# Designing a minibinder for demethylrebeccamycin-D-glucose O-methyltransferase

The target is bacterial demethylrebeccamycin-D-glucose O-methyltransferase.

Target sequence, possibly a single domain: MLPRVLEPEAMDTAEEAEAYDRMDHSTVNRAFASDWLATWMTVRGDAPSCHMIDIGTGTALIPIELCGQSPHVRITAVDLADEMLKRAEVNCRRAGWESRITLQKIDAKGIPYGDGTFDSVVSNTIIHHIPQPRQALAEMHRVLAPGGLLFLRDLYRPESADEVEHFVRTYAGNETAEQQQLFRQSFHAALTVEEVAKLLEELGISPTAVRMTSDRHWTISTWKS

Starting binder sequence: VSLEEQIERVVKRMIRAIRRIIRVIRNASGGNGEKAKRSIERLISLLDSLIDVFADLLEEYLQ

This is the structural model for those sequences.
Amino acid sequence: MLPRVLEPEAMDTAEEAEAYDRMDHSTVNRAFASDWLATWMTVRGDAPSCHMIDIGTGTALIPIELCGQSPHVRITAVDLADEMLKRAEVNCRRAGWESRITLQKIDAKGIPYGDGTFDSVVSNTIIHHIPQPRQALAEMHRVLAPGGLLFLRDLYRPESADEVEHFVRTYAGNETAEQQQLFRQSFHAALTVEEVAKLLEELGISPTAVRMTSDRHWTISTWKS
Amino acid sequence: VSLEEQIERVVKRMIRAIRRIIRVIRNASGGNGEKAKRSIERLISLLDSLIDVFADLLEEYLQ
């Protein structure tokens, strides 16, 4: 079993935000949005409105995809990185979704909204960036309304360095060496399903809410009581 | 919402997604190929997700 190795401090520059957007995230983002929508509509029906918060939105690619797949979603998209949010604003305007996506600078560890404010809380690929994610998970669950959907996804930490290199070669083989190194670091910083399940238990959430949903991602999917 | 109702909903949504793909193909014959491609990719992604949900619901139902 590989130990968890936290990432070096990330830089938030305009160049980093632009480079992130130039990478092709479309397949992964589309799958996230489709998986959320399929889960949501199976329980909530065809056309209920949803006020959602996207935690760690980055350049807002997930909110943009969700708006393209569902006409009834309104999204508060939050991040701490100023340069990511500046790029997110451009992306939302270019996609024509600025009336449905509200961008805010918010720390996930202290969300300035009341209990039960959002019908759904979503997050993609941010948990591995957080050294101690328990407080952020607790806040995500707190702001979720009763009957709301918590839907969080991230990379898992593989059993061996050989598995990590396999994923880097398979999914980032055409990227620059720098981008491959960032992807490698993400796997080493990720949580295992067992570690996520333990965090859920500590927060009073069923440990069965987390499972692997691809060869390299776990997903928390659960309806709040 | 009962498990049976959830299964029924997901099947209906799969059928709807297929019908929408057909509609997009018909409408794209006039040169909207790139927009049609994006729409079809989204609908296929949704169909894949619905198949996964359906499989999960069936596993639960058959227990």
């Amino acid at each position: 079993m590989l130990p968890r190795v936290l990432e070096p401090e990330a830089m938030d520059t305009a160049e980093e935000a632009e480079a992130y957007d130039r990478m092709d995230h479309s397949t992964v983002n589309r799958a996230f949005a489709s998986d959320w929508l399929a889960t949501w509509m199976t329980v909530r029906g065809d056309a209920p409105s949803c006020h959602m918060i996207d935690i760690g939105t980055g350049t807002a690619l997930i909110p943009i995809e969700l708006c393209g797949q569902s006409p009834h979603v309104r999204i508060t998209a939050v991040d701490l990185a100023d340069e990511m949010l500046k790029r997110a604003e451009v992306n939302c305007r270019r996609a024509g979704w600025e009336s449905r996506i509200t961008l805010q600078k918010i720390d996930a560890k202290g969300i300035p909204y009341g209990d039960g404010t959002f019908d759904s809380v979503v997050s993609n690929t941010i948990i591995h960036h957080i050294p101690q994610p328990r407080q952020a998970l607790a806040e995500m669950h707190r702001v979720l309304a009763p009957g709301g959907l918590l839907f969080l996804r991230d990379l898992y930490r593989p059993e061996s360095a050989d598995e990590v290199e396999h994923f880097v070669r398979t999914y980032a083989g055409n990227e620059t060496a720098e981008q491959q190194q960032l992807f490698r670091q993400s796997f080493h910083a990720a949580l295992t399903v067992e570690e996520v399940a333990k965090l859920l238990e500590e927060l009073g959430i069923s440990p069965t809410a987390v499972r692997m949903t691809s060869d390299r991602h776990w997903t928390i999917s659960t309806w709040k009581s | 919402v009962s498990l049976e109702e959830q299964i029924e909903r997901v099947v209906k949504r799969m059928i709807r997604a297929i019908r929408r793909i057909i509609r997009v193909i018909r409408n794209a014959s006039g040169g909207n190929g790139e927009k049609a491609k994006r729409s079809i990719e989204r609908l296929i992604s949704l169909l894949d997700s619905l198949i996964d949900v359906f499989a999960d619901l069936l596993e639960e139902y058959l227990q």

Every structure and binding outcome here comes from computation, with no experimental measurement.

## The two binder helices

What happens when the starting binder receives R9→K, R16→Y and V53→E together? On helix 1, R9 hydrogen-bonds to the backbone of target T42 and V43, and R16 forms a salt bridge with target D46. On helix 2, V53 rests against target A38 and T42.

The candidate scores far below the start, which remains the running best, and no reliable bound arrangement emerges. Tyrosine cannot keep the salt bridge, and glutamate puts a charge where valine offered a nonpolar surface. Either could be costly, as could the shorter lysine, but their effects cannot be separated.

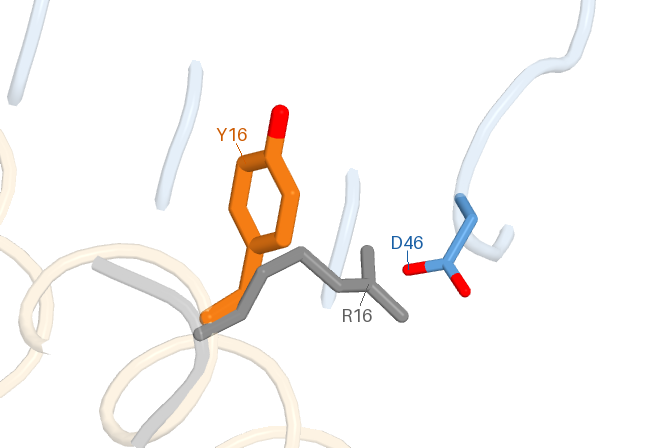
Binder edit R16→Y is overlaid on the earlier pose near target D46, with the old side chain in gray, the new one in orange and the target residue in blue. Only one of the repeated predictions is pictured each time, with dashes for its possible hydrogen bonds; the description keeps to bonds found in a majority of the models.

How does the binder respond to V10→A alone? V10 lies on helix 1 and only grazes target T42.

The modelled interaction gets weaker, and the edit is set aside. A10 grazes the same threonine, so the contacts do not explain the drop.

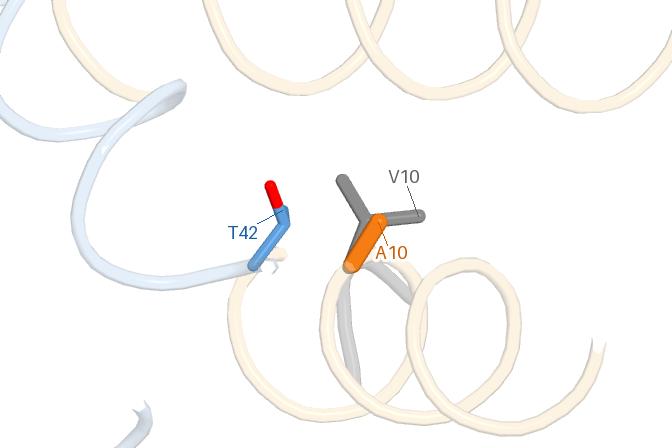
Binder edit V10→A is shown beside target T42.

What does the charge reversal E41→R do? Binder E41, on helix 2, lies against target R30 and forms a salt bridge with it.

Predicted binding is about the same, and the start stays in place. R41 still leans on target R30, now with like charges close together, while binder V10 settles against target T42 and binder R42 against target G68. These gains may offset the lost salt bridge, or the bridge may contribute little.

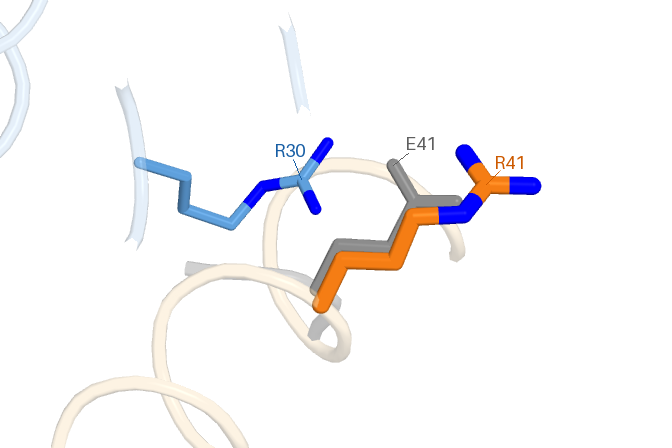
Binder edit E41→R is shown with target R30.

## Around the target's M41 to D46 stretch

Where does a candidate with R9→Y, R13→Y and E41→Q land? Binder R9 hydrogen-bonds to the backbone of target T42 and V43, R13 touches target M41 and pairs with target D46, and E41 pairs with target R30.

It scores far below the running best and is dropped, with no dependable placement on the target. One possible cause is that tyrosine cannot reproduce the backbone hydrogen bonds of R9's guanidinium group, though this candidate isolates none of its edits.

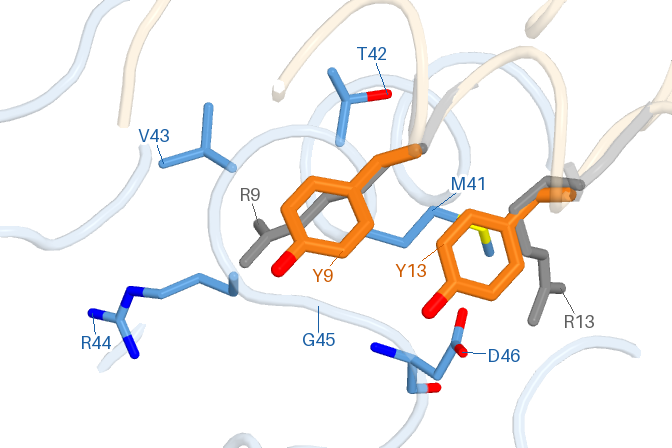
Binder edits R13→Y and R9→Y are overlaid on the earlier pose beside target M41 through D46.

What follows from Q6→Y? Binder Q6, early in helix 1, sits against target T42.

This single edit is predicted to impair binding severely and is not kept. The complex is too uncertain for new contacts to be read. A broad, rigid ring may fit poorly where a flexible side chain can bend around the threonine.

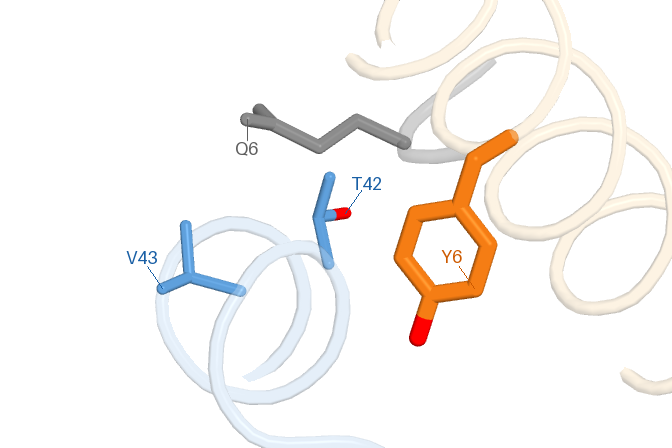
Binder edit Q6→Y is overlaid on the earlier pose near target T42 and V43.

How do Q6→R, R13→Y and D52→N fare as a set? Binder Q6 touches target T42, and R13 contacts target M41 while forming a salt bridge with target D46. On helix 2, D52 sits near target D35, which is also negative.

The modelled interaction gets stronger, and this candidate becomes the running best. R6 keeps the contact with target T42. Y13 lies against target M41 and D46 and hydrogen-bonds to the D46 backbone, while N52 has no lasting contact. Relief of charge repulsion and the ring's packing are both plausible contributors, but no single edit can be credited. Since Y13 is acceptable here, suspicion for the earlier loss shifts toward R9→Y or E41→Q.

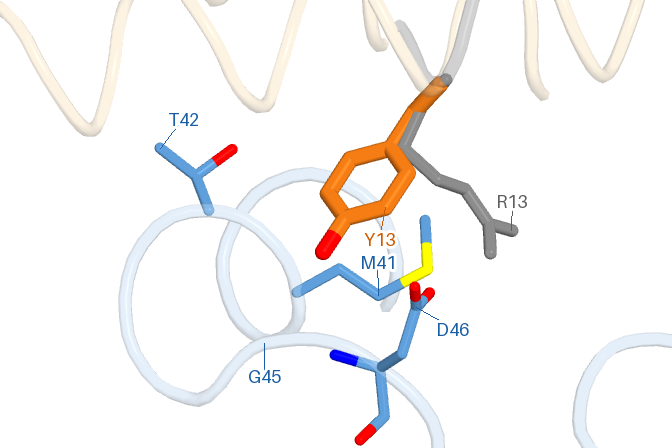
Binder edit R13→Y is shown with target M41, T42, G45 and D46.

What is the effect of adding R16→H, E41→M and L57→K? Binder R16 rests on target D46 and E41 on target R30, each in a salt bridge. L57, on helix 2, just brushes target T42.

Predicted binding falls steeply, no trustworthy complex is found, and the edits are discarded. Histidine is shorter than arginine and mostly neutral, so it probably cannot maintain the pairing with target D46. Losing the nonpolar leucine could also disturb the binder's own packing. The cause remains unresolved.

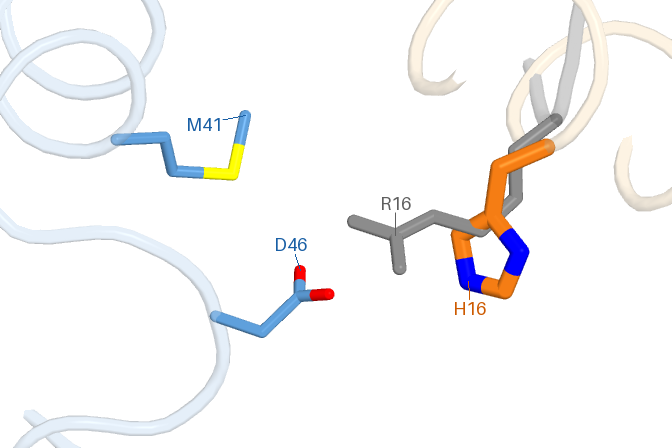
Binder edit R16→H is overlaid on the earlier pose near target M41 and D46.

What comes of combining Y13→F, I18→M and E41→R? Binder Y13 covers target M41 and D46 and hydrogen-bonds to the D46 backbone. I18, on helix 1, makes no consistent target contact, and E41 pairs with target R30.

The candidate scores about level with the running best and is not adopted. F13 lacks the hydrogen bond but lies against target M41, G45 and D46. M18 still has no steady partner, and R41 again touches target R30 despite their like charges. This suggests that the ring at position 13 matters more than its hydroxyl, although the other edits could mask a cost.

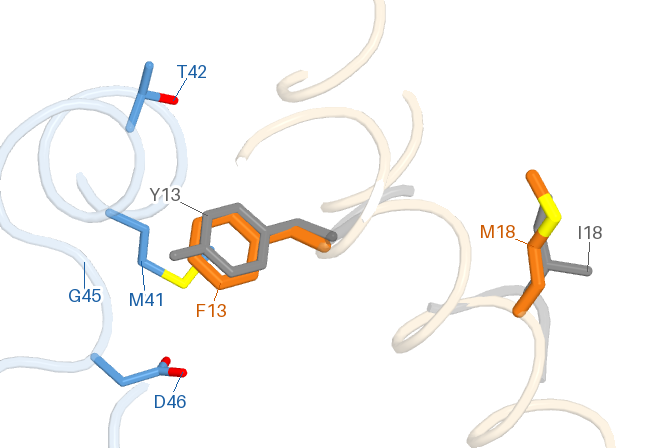
Binder edits Y13→F and I18→M are shown with target M41, T42, G45 and D46.

## The target's E65 patch and T42

What does R42→N do? Binder R42, on helix 2, stretches along target R30 and Q69 and forms a salt bridge with target E65.

The modelled interaction hardly changes, so R42 stays. N42 gives up the packing and the salt bridge but hydrogen-bonds to target R30. One polar contact may be standing in for another.

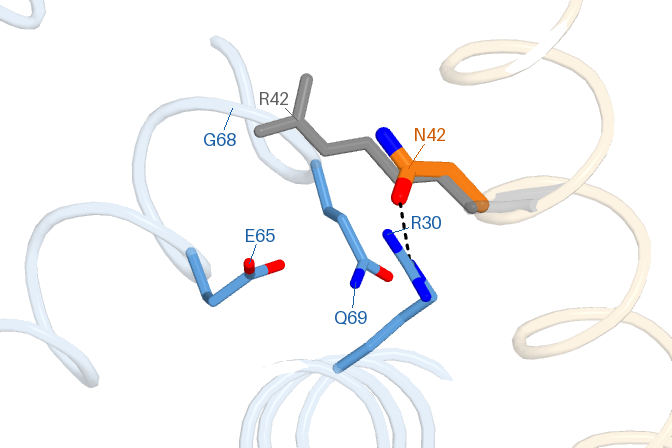
Binder edit R42→N is shown among target R30, E65, G68 and Q69.

How does V10→A fare in a binder that carries R6, Y13 and N52? Here too, V10 has only a glancing contact with target T42.

The edit is now predicted to improve binding, and it joins the running best. A10 itself still hardly reaches the target, but new packing appears elsewhere: binder R6 with target V43, binder R9 with target T42, and binder L46 with target A38. With these neighbors, a smaller side chain may let the helices settle more snugly. The same edit scores below the starting design when made there, so its value depends on the surrounding sequence.

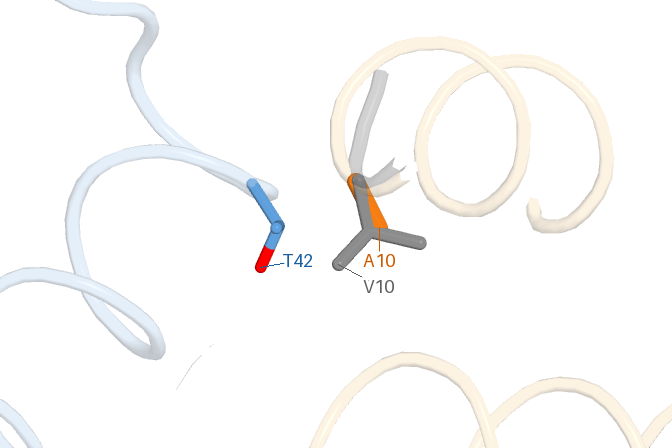
Binder edit V10→A is shown next to target T42.

With A10 in place, what does R42→N do? Binder R42 now touches target R30, G68 and Q69 and retains its salt bridge with target E65.

Predicted binding is again essentially unchanged, and the arginine is retained. N42 hydrogen-bonds to target R30 and touches target Q69, while binder S45 loses its hydrogen bond to the target R30 backbone. The bridge to target E65 appears replaceable in both backgrounds.

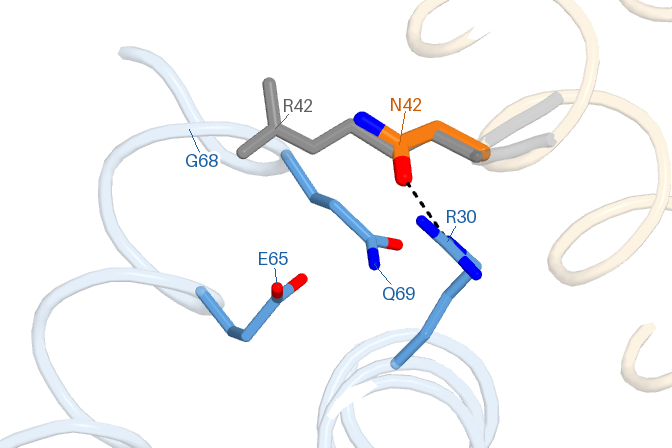
Binder edit R42→N is shown with target R30, E65, G68 and Q69.

## Charged contacts at target R211 and D46

What happens with D56→W? Binder D56, late in helix 2, forms a salt bridge with R211 on a target strand.

The candidate scores below the running best and is left behind. W56 only skims target R211. Binder S45, L46 and S49 gain contacts with target S34, but L46 loses its backbone hydrogen bond to that serine. Packing is also lost between binder R16 and target D46, and between binder V53 and target T42. The likely cost is the missing charge pair, together with a shift in how the binder sits.

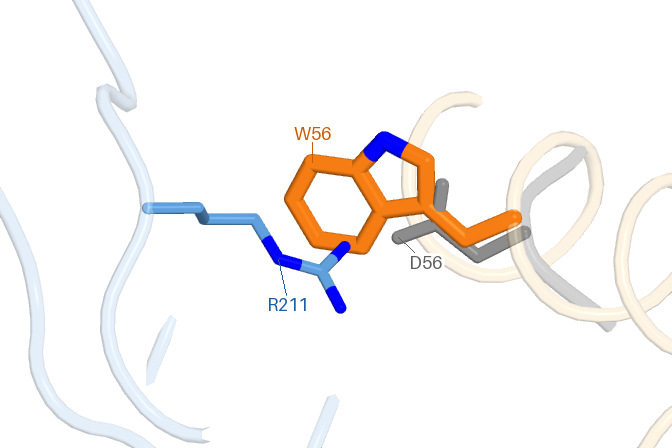
Binder edit D56→W is shown beside target R211.

How does R16→K compare with the running best? Binder R16 both lies against target D46 and forms a salt bridge with it.

The two score about the same, and R16 remains. K16 preserves the salt bridge without the packing, and binder Y13 picks up a contact with target G45. Positive charge may be what counts here. That fits the large predicted losses with tyrosine and histidine, though both came with other edits.

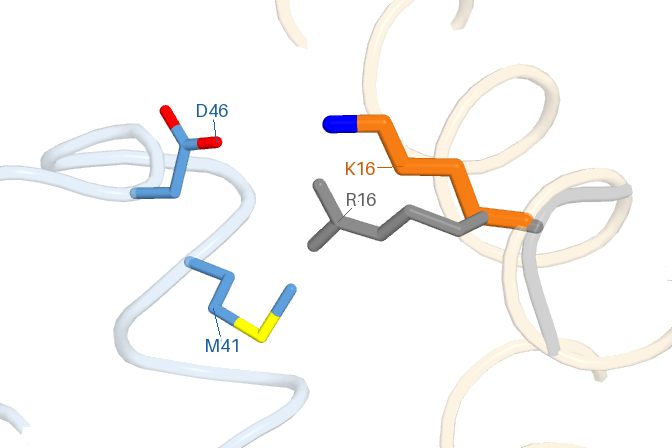
Binder edit R16→K is shown with target M41 and D46.

## The binder's periphery and the middle of helix 2

What results from S2→T, R38→E and I40→V? Binder S2 lies in a loop, R38 and I40 lie on helix 2, and none is in regular contact with the target.

The modelled interaction gets much weaker, and the edits are rejected. The new residues make no steady contact either. Elsewhere, binder R9 loses its hydrogen bond to the target T42 backbone, binder Y13 and R16 stop packing against target D46, and binder R42 comes near the like charge of target R30. The effect seems indirect, perhaps through altered charge or internal packing, and cannot be assigned to one edit.

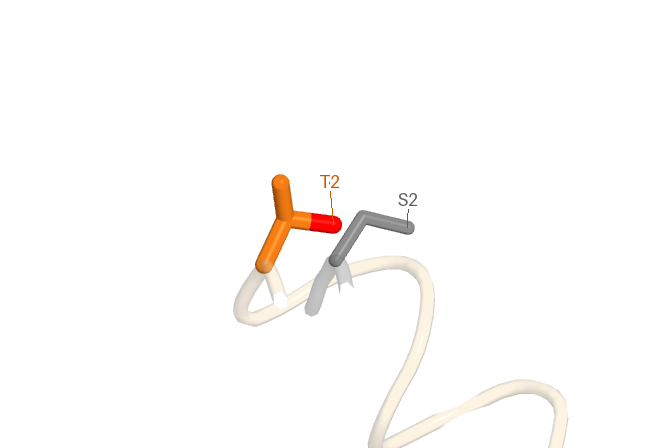
Binder edit S2→T is shown with no target residue near enough to draw.

What does S49→H do? Binder S49, midway along helix 2, nestles against target S34 and D35 and hydrogen-bonds to both the backbone and side chain of D35.

The edit is predicted to impair binding greatly, so S49 stays. No credible bound arrangement remains. Serine probably suits this spot because it offers a hydroxyl in very little space, whereas an imidazole ring would crowd the target helix.

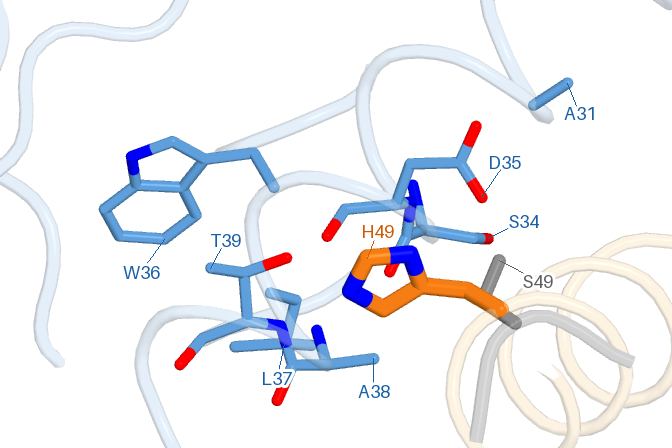
Binder edit S49→H is overlaid on the earlier pose near target A31 and S34 through T39.

## The whole interface

The overall best design carries Q6→R, V10→A, R13→Y and D52→N. It scores far above the start, and its interface is predicted with confidence.

Final binder sequence: VSLEERIERAVKYMIRAIRRIIRVIRNASGGNGEKAKRSIERLISLLDSLINVFADLLEEYLQ

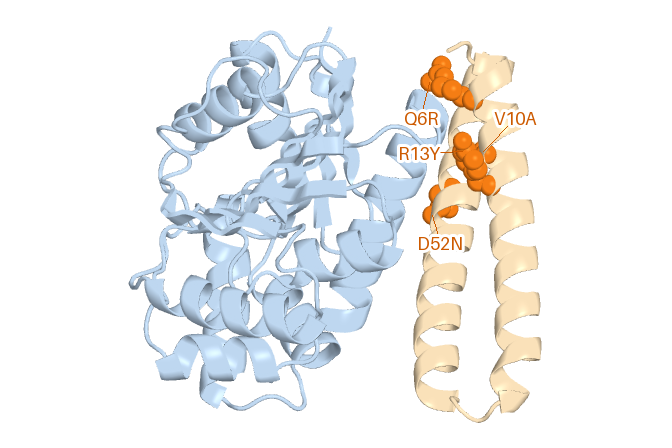
The final complex is shown with the target in pale blue, the binder in pale orange and the side chains that differ from the start as orange spheres.

On binder helix 1, the predictions favor side chains that follow the end of a target helix into its loop, from M41 to D46. That means a flexible residue such as arginine at position 6, arginine at 9 for backbone hydrogen bonds, an aromatic ring at 13, and arginine or lysine at 16 opposite target D46. Alanine at 10 is favored only in the background containing R6, Y13 and N52.

On binder helix 2, they favor a small hydrogen-bonding serine at 49 and an acidic residue at 56 facing target R211. Binder S45 adds hydrogen bonds, and L46, L50 and V53 supply a nonpolar face for target L37, A38 and T42, though none of these is tested alone. A neutral residue at 52 plausibly avoids repelling target D35. Positions 41 and 42 are more forgiving, accepting arginine and asparagine respectively.

The predictions argue against tyrosine at binder position 6, histidine at 49 and tryptophan at 56. Less directly, they caution against replacing R9, removing the charge at 16, putting charges at 53 or 57, or assuming that residues outside the interface can be changed freely.